Researcher: The target is Ribonuclease VapC.

Target sequence: MRFVDTNILLYSISRAPAEARKRQAAEAILDHDDLALSVQVLQEFYVQATRTSRADPLPCELAVTLIRSWLRFPVQEITLPVLAAALDIHARHRLSYWDAAIIAAASALGCHELLSEDMAHGQRIADVAIVNPFRV

Starting minibinder sequence: SNEEDMNFLRNAGTMTKQQQMEQTAAFIEEIIDKYSHMSADDIELGYTPADIIAPLKKTLRRVKAN

Here is the predicted structure of the unmutated complex.
């Protein structure tokens, strides 16, 4: 099972011409059925996609529609065990708390990979391999 | 509607995966139909109907396959 970071969701809806290759790659990823998300990733997507300061804000109705559709994937809830794992990862690896919480959620679901552009490609944290899907 | 979306999310934990996907598929079809009757001038933020419908059609195919 492969965990999907917030930026992949944002690329899948991007209308920026410079991001067309990453949009197509993100859309192709989301056609797979071995993916997982967390409530945190969905919350981050909503805030970032609908932010009025974004060059290309998504209407709130469409952001919620996409979130509903992504409930076809396993979604890790925000729980005390996930918080505890996130605090441990944050302390050990010099990640932001929010990045540590994404890794903690991926680990809690038993994901072997976390697909992320922004985290260091090739690292393995809490038995989760970080993979930048846009490098290859 | 926003009210229907919030009710869906509130109740998602009490539904089976099949029930969630059936309701989600019906909702996606409704949104695609809504936007298929709009022009780019009717859509906020510089979106065309195709920019919205295309990713939703891919998503609908996947939701219906499960």
């Amino acid at each position: 099972m492969r965990f999907v970071d917030t930026n992949i969701l944002l690329y899948s809806i991007s209308r920026a011409p410079a991001e067309a290759r990453k949009r197509q790659a993100a859309e192709a990823i989301l056609d797979h059925d071995d993916l997982a998300l967390s409530v945190q990733v969905l919350q981050e997507f909503y805030v970032q996609a609908t932010r009025t300061s974004r060059a290309d804000p998504l209407p709130c109705e469409l952001a919620v529609t996409l979130i509903r559709s992504w409930l076809r994937f396993p979604v890790q809830e925000i729980t005390l065990p996930v918080l505890a794992a996130a605090l441990d990862i944050h302390a050990r690896h010099r990640l932001s708390y929010w990045d540590a919480a994404i890794i903690a959620a991926a680990s809690a679901l038993g994901c072997h990979e976390l697909l992320s552009e922004d985290m260091a490609h090739g690292q393995r944290i809490a038995d989760v391999a970080i993979v930048n899907p846009f490098r290859v | 509607s926003n009210e229907e979306d919030m009710n869906f999310l509130r109740n998602a934990g009490t539904m089976t995966k099949q029930q969630q996907m059936e309701q989600t598929a019906a909702f996606i079809e409704e949104i695609i139909d809504k936007y298929s009757h709009m022009s780019a001038d009717d859509i906020e933020l510089g979106y065309t109907p195709a920019d919205i419908i295309a990713p939703l059609k891919k998503t609908l195919r996947r939701v219906k396959a499960n």

Modeller: All structures and outcomes here are computed predictions, and real binding may differ.

Researcher: What does I to L at position 31, in the binder's second helix, do?

Modeller: It is predicted to boost binding, so this mutant becomes the current lead. Both side chains rest against target E61. Elsewhere, binder S1 gains a hydrogen bond to E61, and binder Y47 meets target P57, so leucine's shape may help other residues settle.

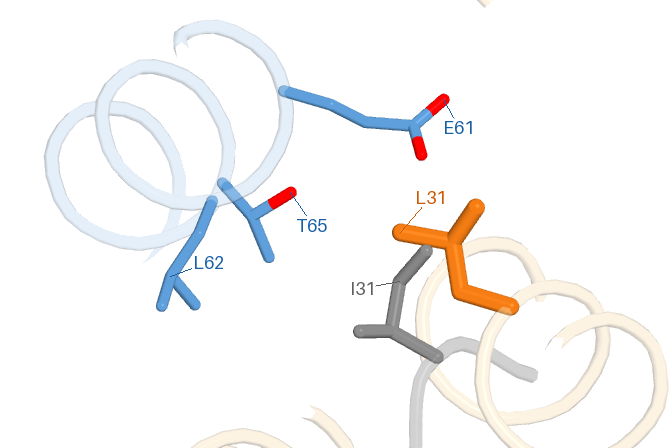
I to L at position 31, with the old side chain gray, the new one orange, and target E61, L62 and T65 blue. Dashes in these pictures mark polar contacts in a single prediction; the text goes by what most predictions agree on, which may be fewer bonds.

Researcher: And R to Y at position 62, in the third helix?

Modeller: Predicted binding is weaker, so arginine stays. It forms a salt bridge with target D31, despite lying near the positive target R72. Tyrosine touches both and hydrogen bonds to D31, but that apparently cannot replace the charge pair.

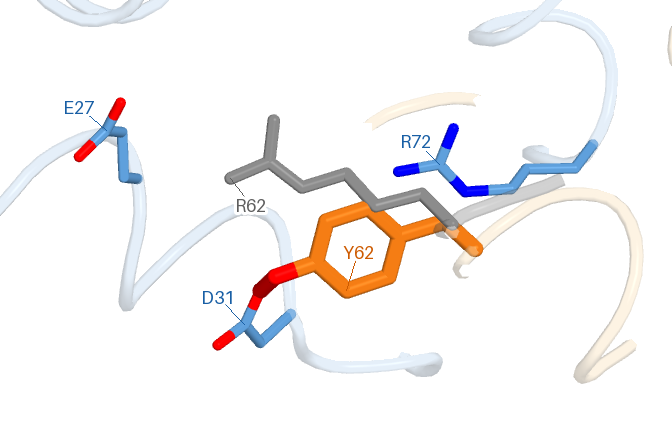
R to Y at position 62, beside target E27, D31 and R72.

Researcher: What about Q to W at position 23, in the second helix?

Modeller: This mutant is expected to be a far weaker binder and is dropped. Glutamine only grazes target R68. With tryptophan, the complex cannot be modelled reliably, so there are no contacts to explain the loss.

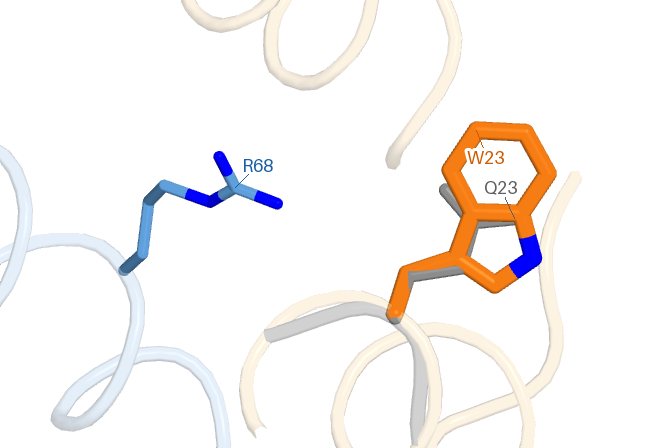
Q to W at position 23, with target R68.

Researcher: How does S to M at position 1, the binder's tip, fare?

Modeller: It is inferior by the score, and serine stays. Methionine lies against target V64 but gives up serine's hydrogen bond to target E61, which seems the more useful contact in this lead.

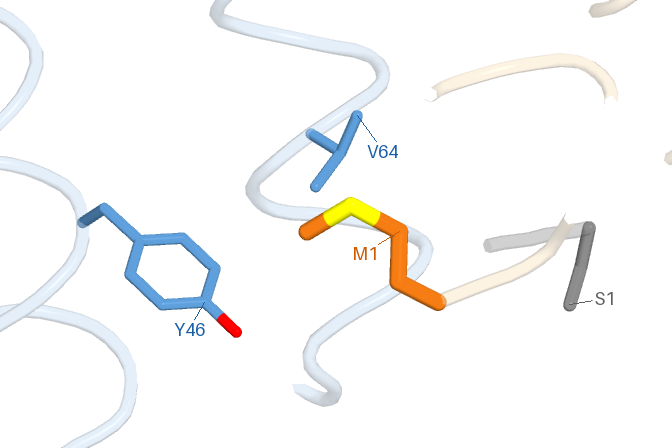
S to M at position 1, near target Y46 and V64, with the old binder overlaid on the new pose.

Researcher: What happens with D to M at position 5, in the first helix?

Modeller: Predicted binding is about the same, so the lead keeps aspartate. Both residues touch target V64. Methionine trades the salt bridge with target R68 for packing against it, while binder T24 and the backbone of binder Q23 gain hydrogen bonds to R68. These changes may cancel out.

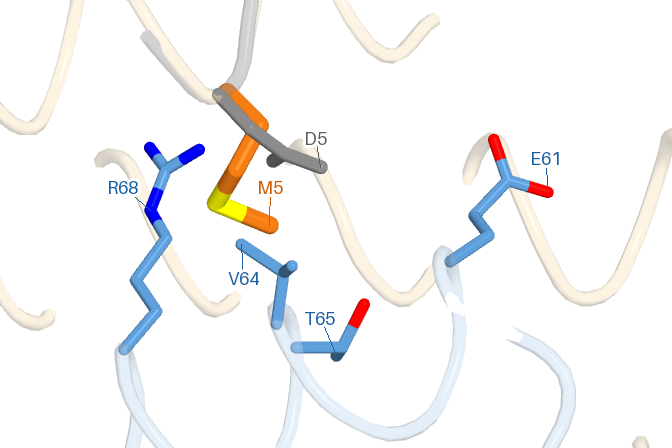
D to M at position 5, with target E61, V64, T65 and R68.

Researcher: And F to E at position 8, in the same helix?

Modeller: The predicted effect is negative, and phenylalanine remains. Its ring lies against target R68 and L71. Glutamate makes a salt bridge with R68 but leaves L71, and binder L45 loses contact with target P59. This patch appears to value nonpolar coverage above an extra charge pair.

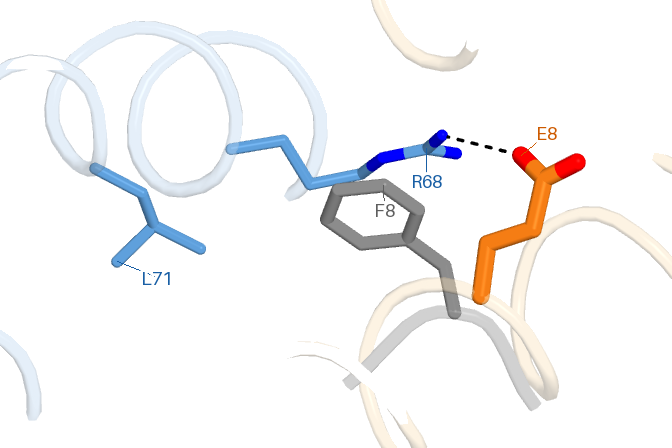
F to E at position 8, beside target R68 and L71.

Researcher: What does P to L at position 55, in the third helix, do?

Modeller: This mutant is expected to be a far stronger binder and becomes the current lead. Proline scarcely reaches target L62, whereas leucine packs against it. Binder I52 also meets L62, and the backbone of binder G46 hydrogen bonds to target R15, although the S1 bond to target E61 and the Y47 contacts with target P57 disappear. Leucine probably covers this hydrophobic spot better, and removing proline, which lacks a backbone amide hydrogen, may also steady the helix.

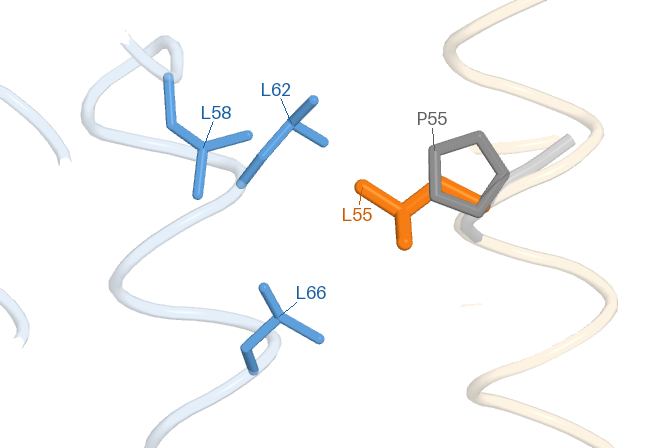
P to L at position 55, with target L58, L62 and L66.

Researcher: How about E to W at position 44, in the loop between the second and third helices?

Modeller: It is predicted to diminish binding and is not kept. Tryptophan sits on target P59 just as glutamate does, gaining no new partner for its bulk. The contacts alone do not explain the decline.

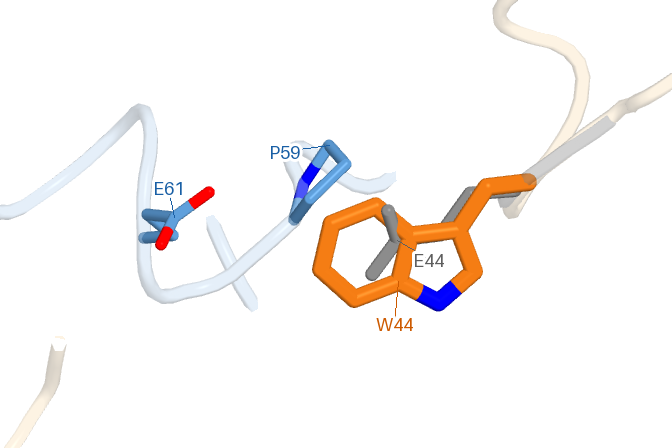
E to W at position 44, near target P59 and E61.

Researcher: And F to R at position 27, in the second helix?

Modeller: Predicted binding is stronger, making this the current lead. Arginine preserves the packing against target R68 and adds a salt bridge to target E61, which plausibly outweighs repulsion from R68. Binder T24 and the Q23 backbone gain hydrogen bonds to R68. Meanwhile, binder L31 shifts from target E61 to T65, and binder E44 leaves target P59.

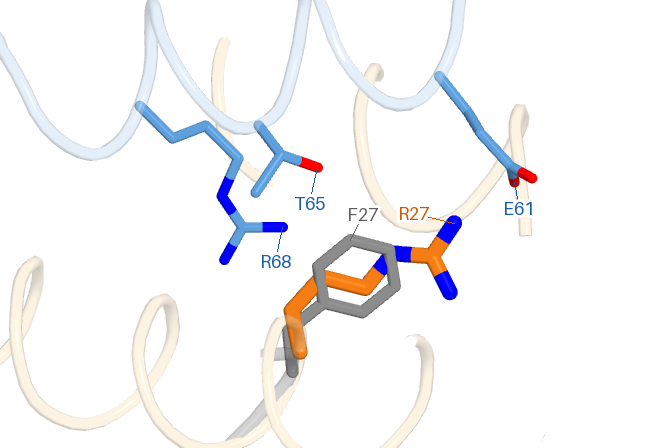
F to R at position 27, with target E61, T65 and R68.

Researcher: What about R to Y at position 27?

Modeller: That mutant is inferior by the score, so arginine stays. Tyrosine still lies against target R68 but offers target E61 a hydrogen bond in place of a salt bridge. The binder's Q23 backbone bond is lost, its Y35 stops packing against E61, and its L31 returns from T65 to E61. With both aromatic residues trailing arginine, positive charge seems to matter here.

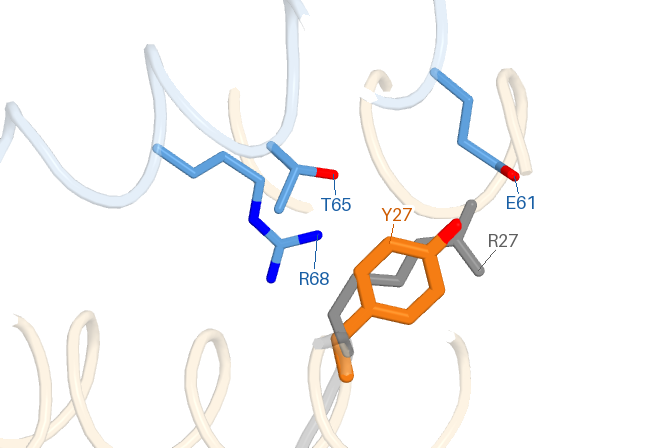
R to Y at position 27, beside target E61, T65 and R68.

Researcher: What comes of L to K at position 45, in the loop?

Modeller: The predicted effect is neutral, and leucine is retained. It contacts target P57 and P59, while lysine only brushes P57, suggesting that this packing contributes little.

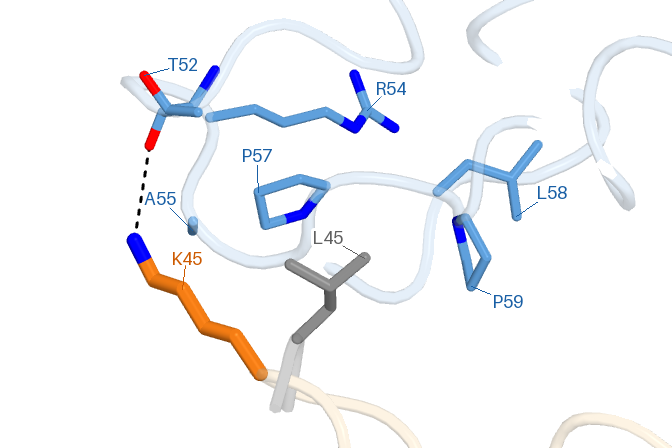
L to K at position 45, with target residues including P57, L58 and P59.

Researcher: And T to H at position 59, in the third helix?

Modeller: It is about level by the score, so threonine stays. Threonine hardly reaches target L66 and S69. Histidine packs against both and target W70, and hydrogen bonds to S69. Binder R62 also meets target R72, while binder L45 loses target P57. A larger contact surface need not improve the prediction.

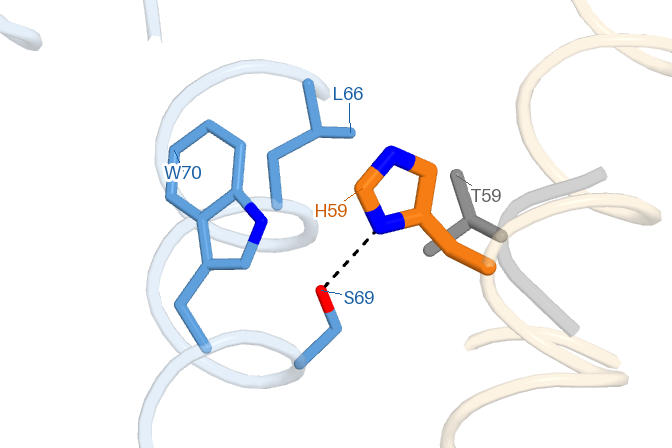
T to H at position 59, near target L66, S69 and W70.

Researcher: How does I to V at position 52, also in the third helix, fare?

Modeller: Predicted binding is essentially unchanged, and the lead stands. Valine still reaches target L62, so isoleucine's extra carbon appears dispensable.

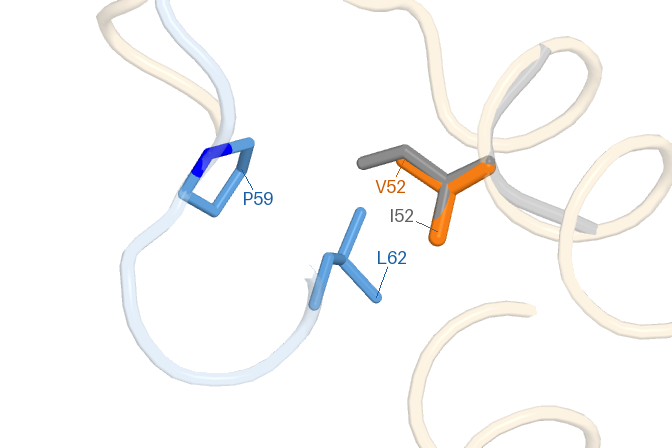
I to V at position 52, with target P59 and L62.

Researcher: What about N to S at position 7, in the first helix?

Modeller: This mutant is expected to bind about equally well and is not carried forward. Neither side chain has a consistent contact with the target, which fits that result.

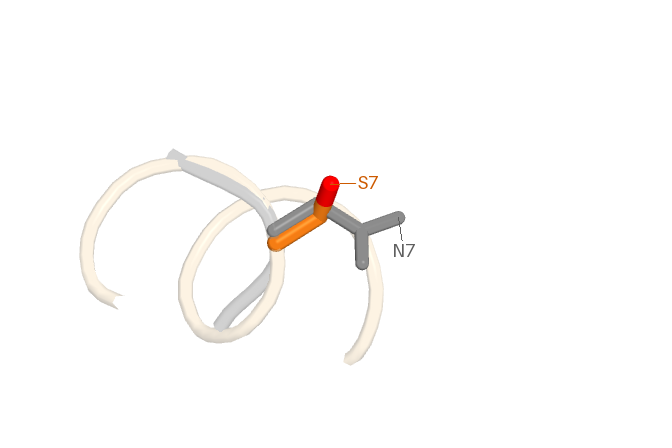
N to S at position 7, with no target residue near enough to draw.

Researcher: And I to K at position 52?

Modeller: The predicted effect is positive, and this mutant becomes the current lead. Lysine, with its long hydrocarbon stem, still packs against target L62. Binder E44 regains target P59, binder Y47 trades packing on target D56 for L62, binder L31 moves from target T65 to E61, and binder Y35 stops packing against E61. Since isoleucine, valine and lysine all reach L62, the benefit may come from these rearrangements or from the added charge.

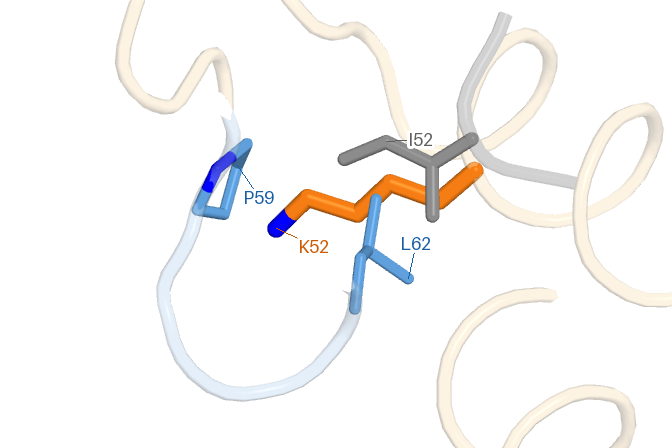
I to K at position 52, beside target P59 and L62.

Researcher: What does F to Y at position 8, in the first helix, do?

Modeller: It is predicted to diminish binding, so phenylalanine stays. Tyrosine keeps target R68 but loses target L71, and binder K17 stops packing against L71 too. As with glutamate, a polar group here seems to cost the contact with that leucine.

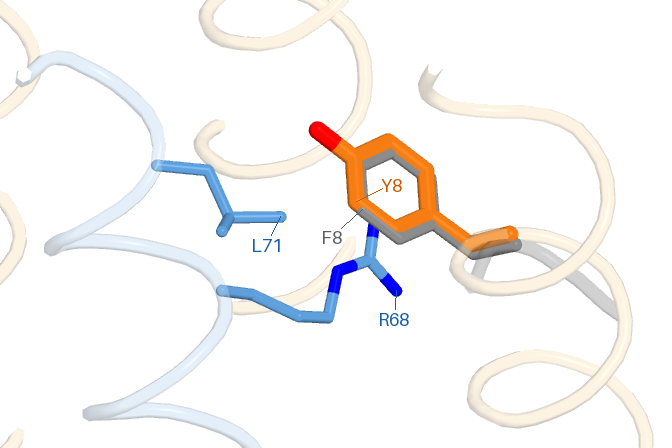
F to Y at position 8, with target R68 and L71.

Researcher: Which design ranks highest overall?

Modeller: The one combining I to L at position 31, P to L at position 55, F to R at position 27 and I to K at position 52. It is expected to be a far stronger binder than the start, and its interface is predicted with confidence.

Final sequence: SNEEDMNFLRNAGTMTKQQQMEQTAARIEELIDKYSHMSADDIELGYTPADKIALLKKTLRRVKAN

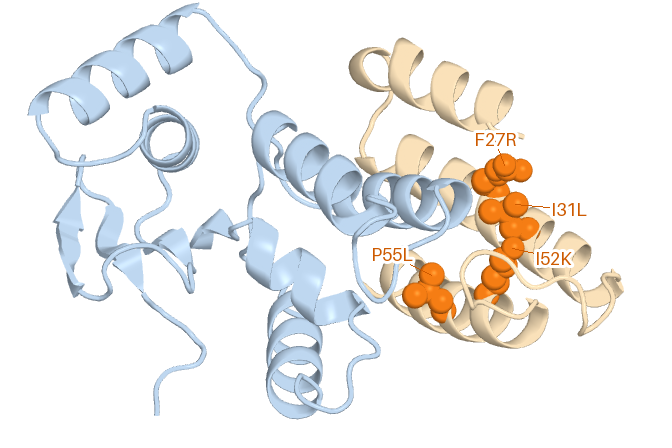
The whole final complex, with the target pale blue, the binder pale orange and the side chains that differ from the start as orange spheres.

Researcher: What does this target want from a binder?

Modeller: The predictions favor nonpolar coverage of the target helix running from E61 to R72. Binder L55, the replacement with the largest predicted gain, covers target L62 and L66, with binder Y47, K52 and L56 also gathered around L62. Position 52 does best with lysine among the residues tried, and position 31 prefers leucine to isoleucine. Farther along, binder F8 and M21 cover target L71.

Around that packing, they favor complementary charges: binder R27 with target E61, and binder R62 with target D31. Binder K34, D51 and K58 also pair with target E61, R15 and E27, respectively, though no mutant tests them.

The predictions argue against proline at binder position 55, polar groups at 8, tyrosine in place of arginine at 27 or 62, tryptophan at 23 or 44, and methionine at 1. Positions 5, 7, 45 and 59 tolerate the replacements tried, without a predicted gain.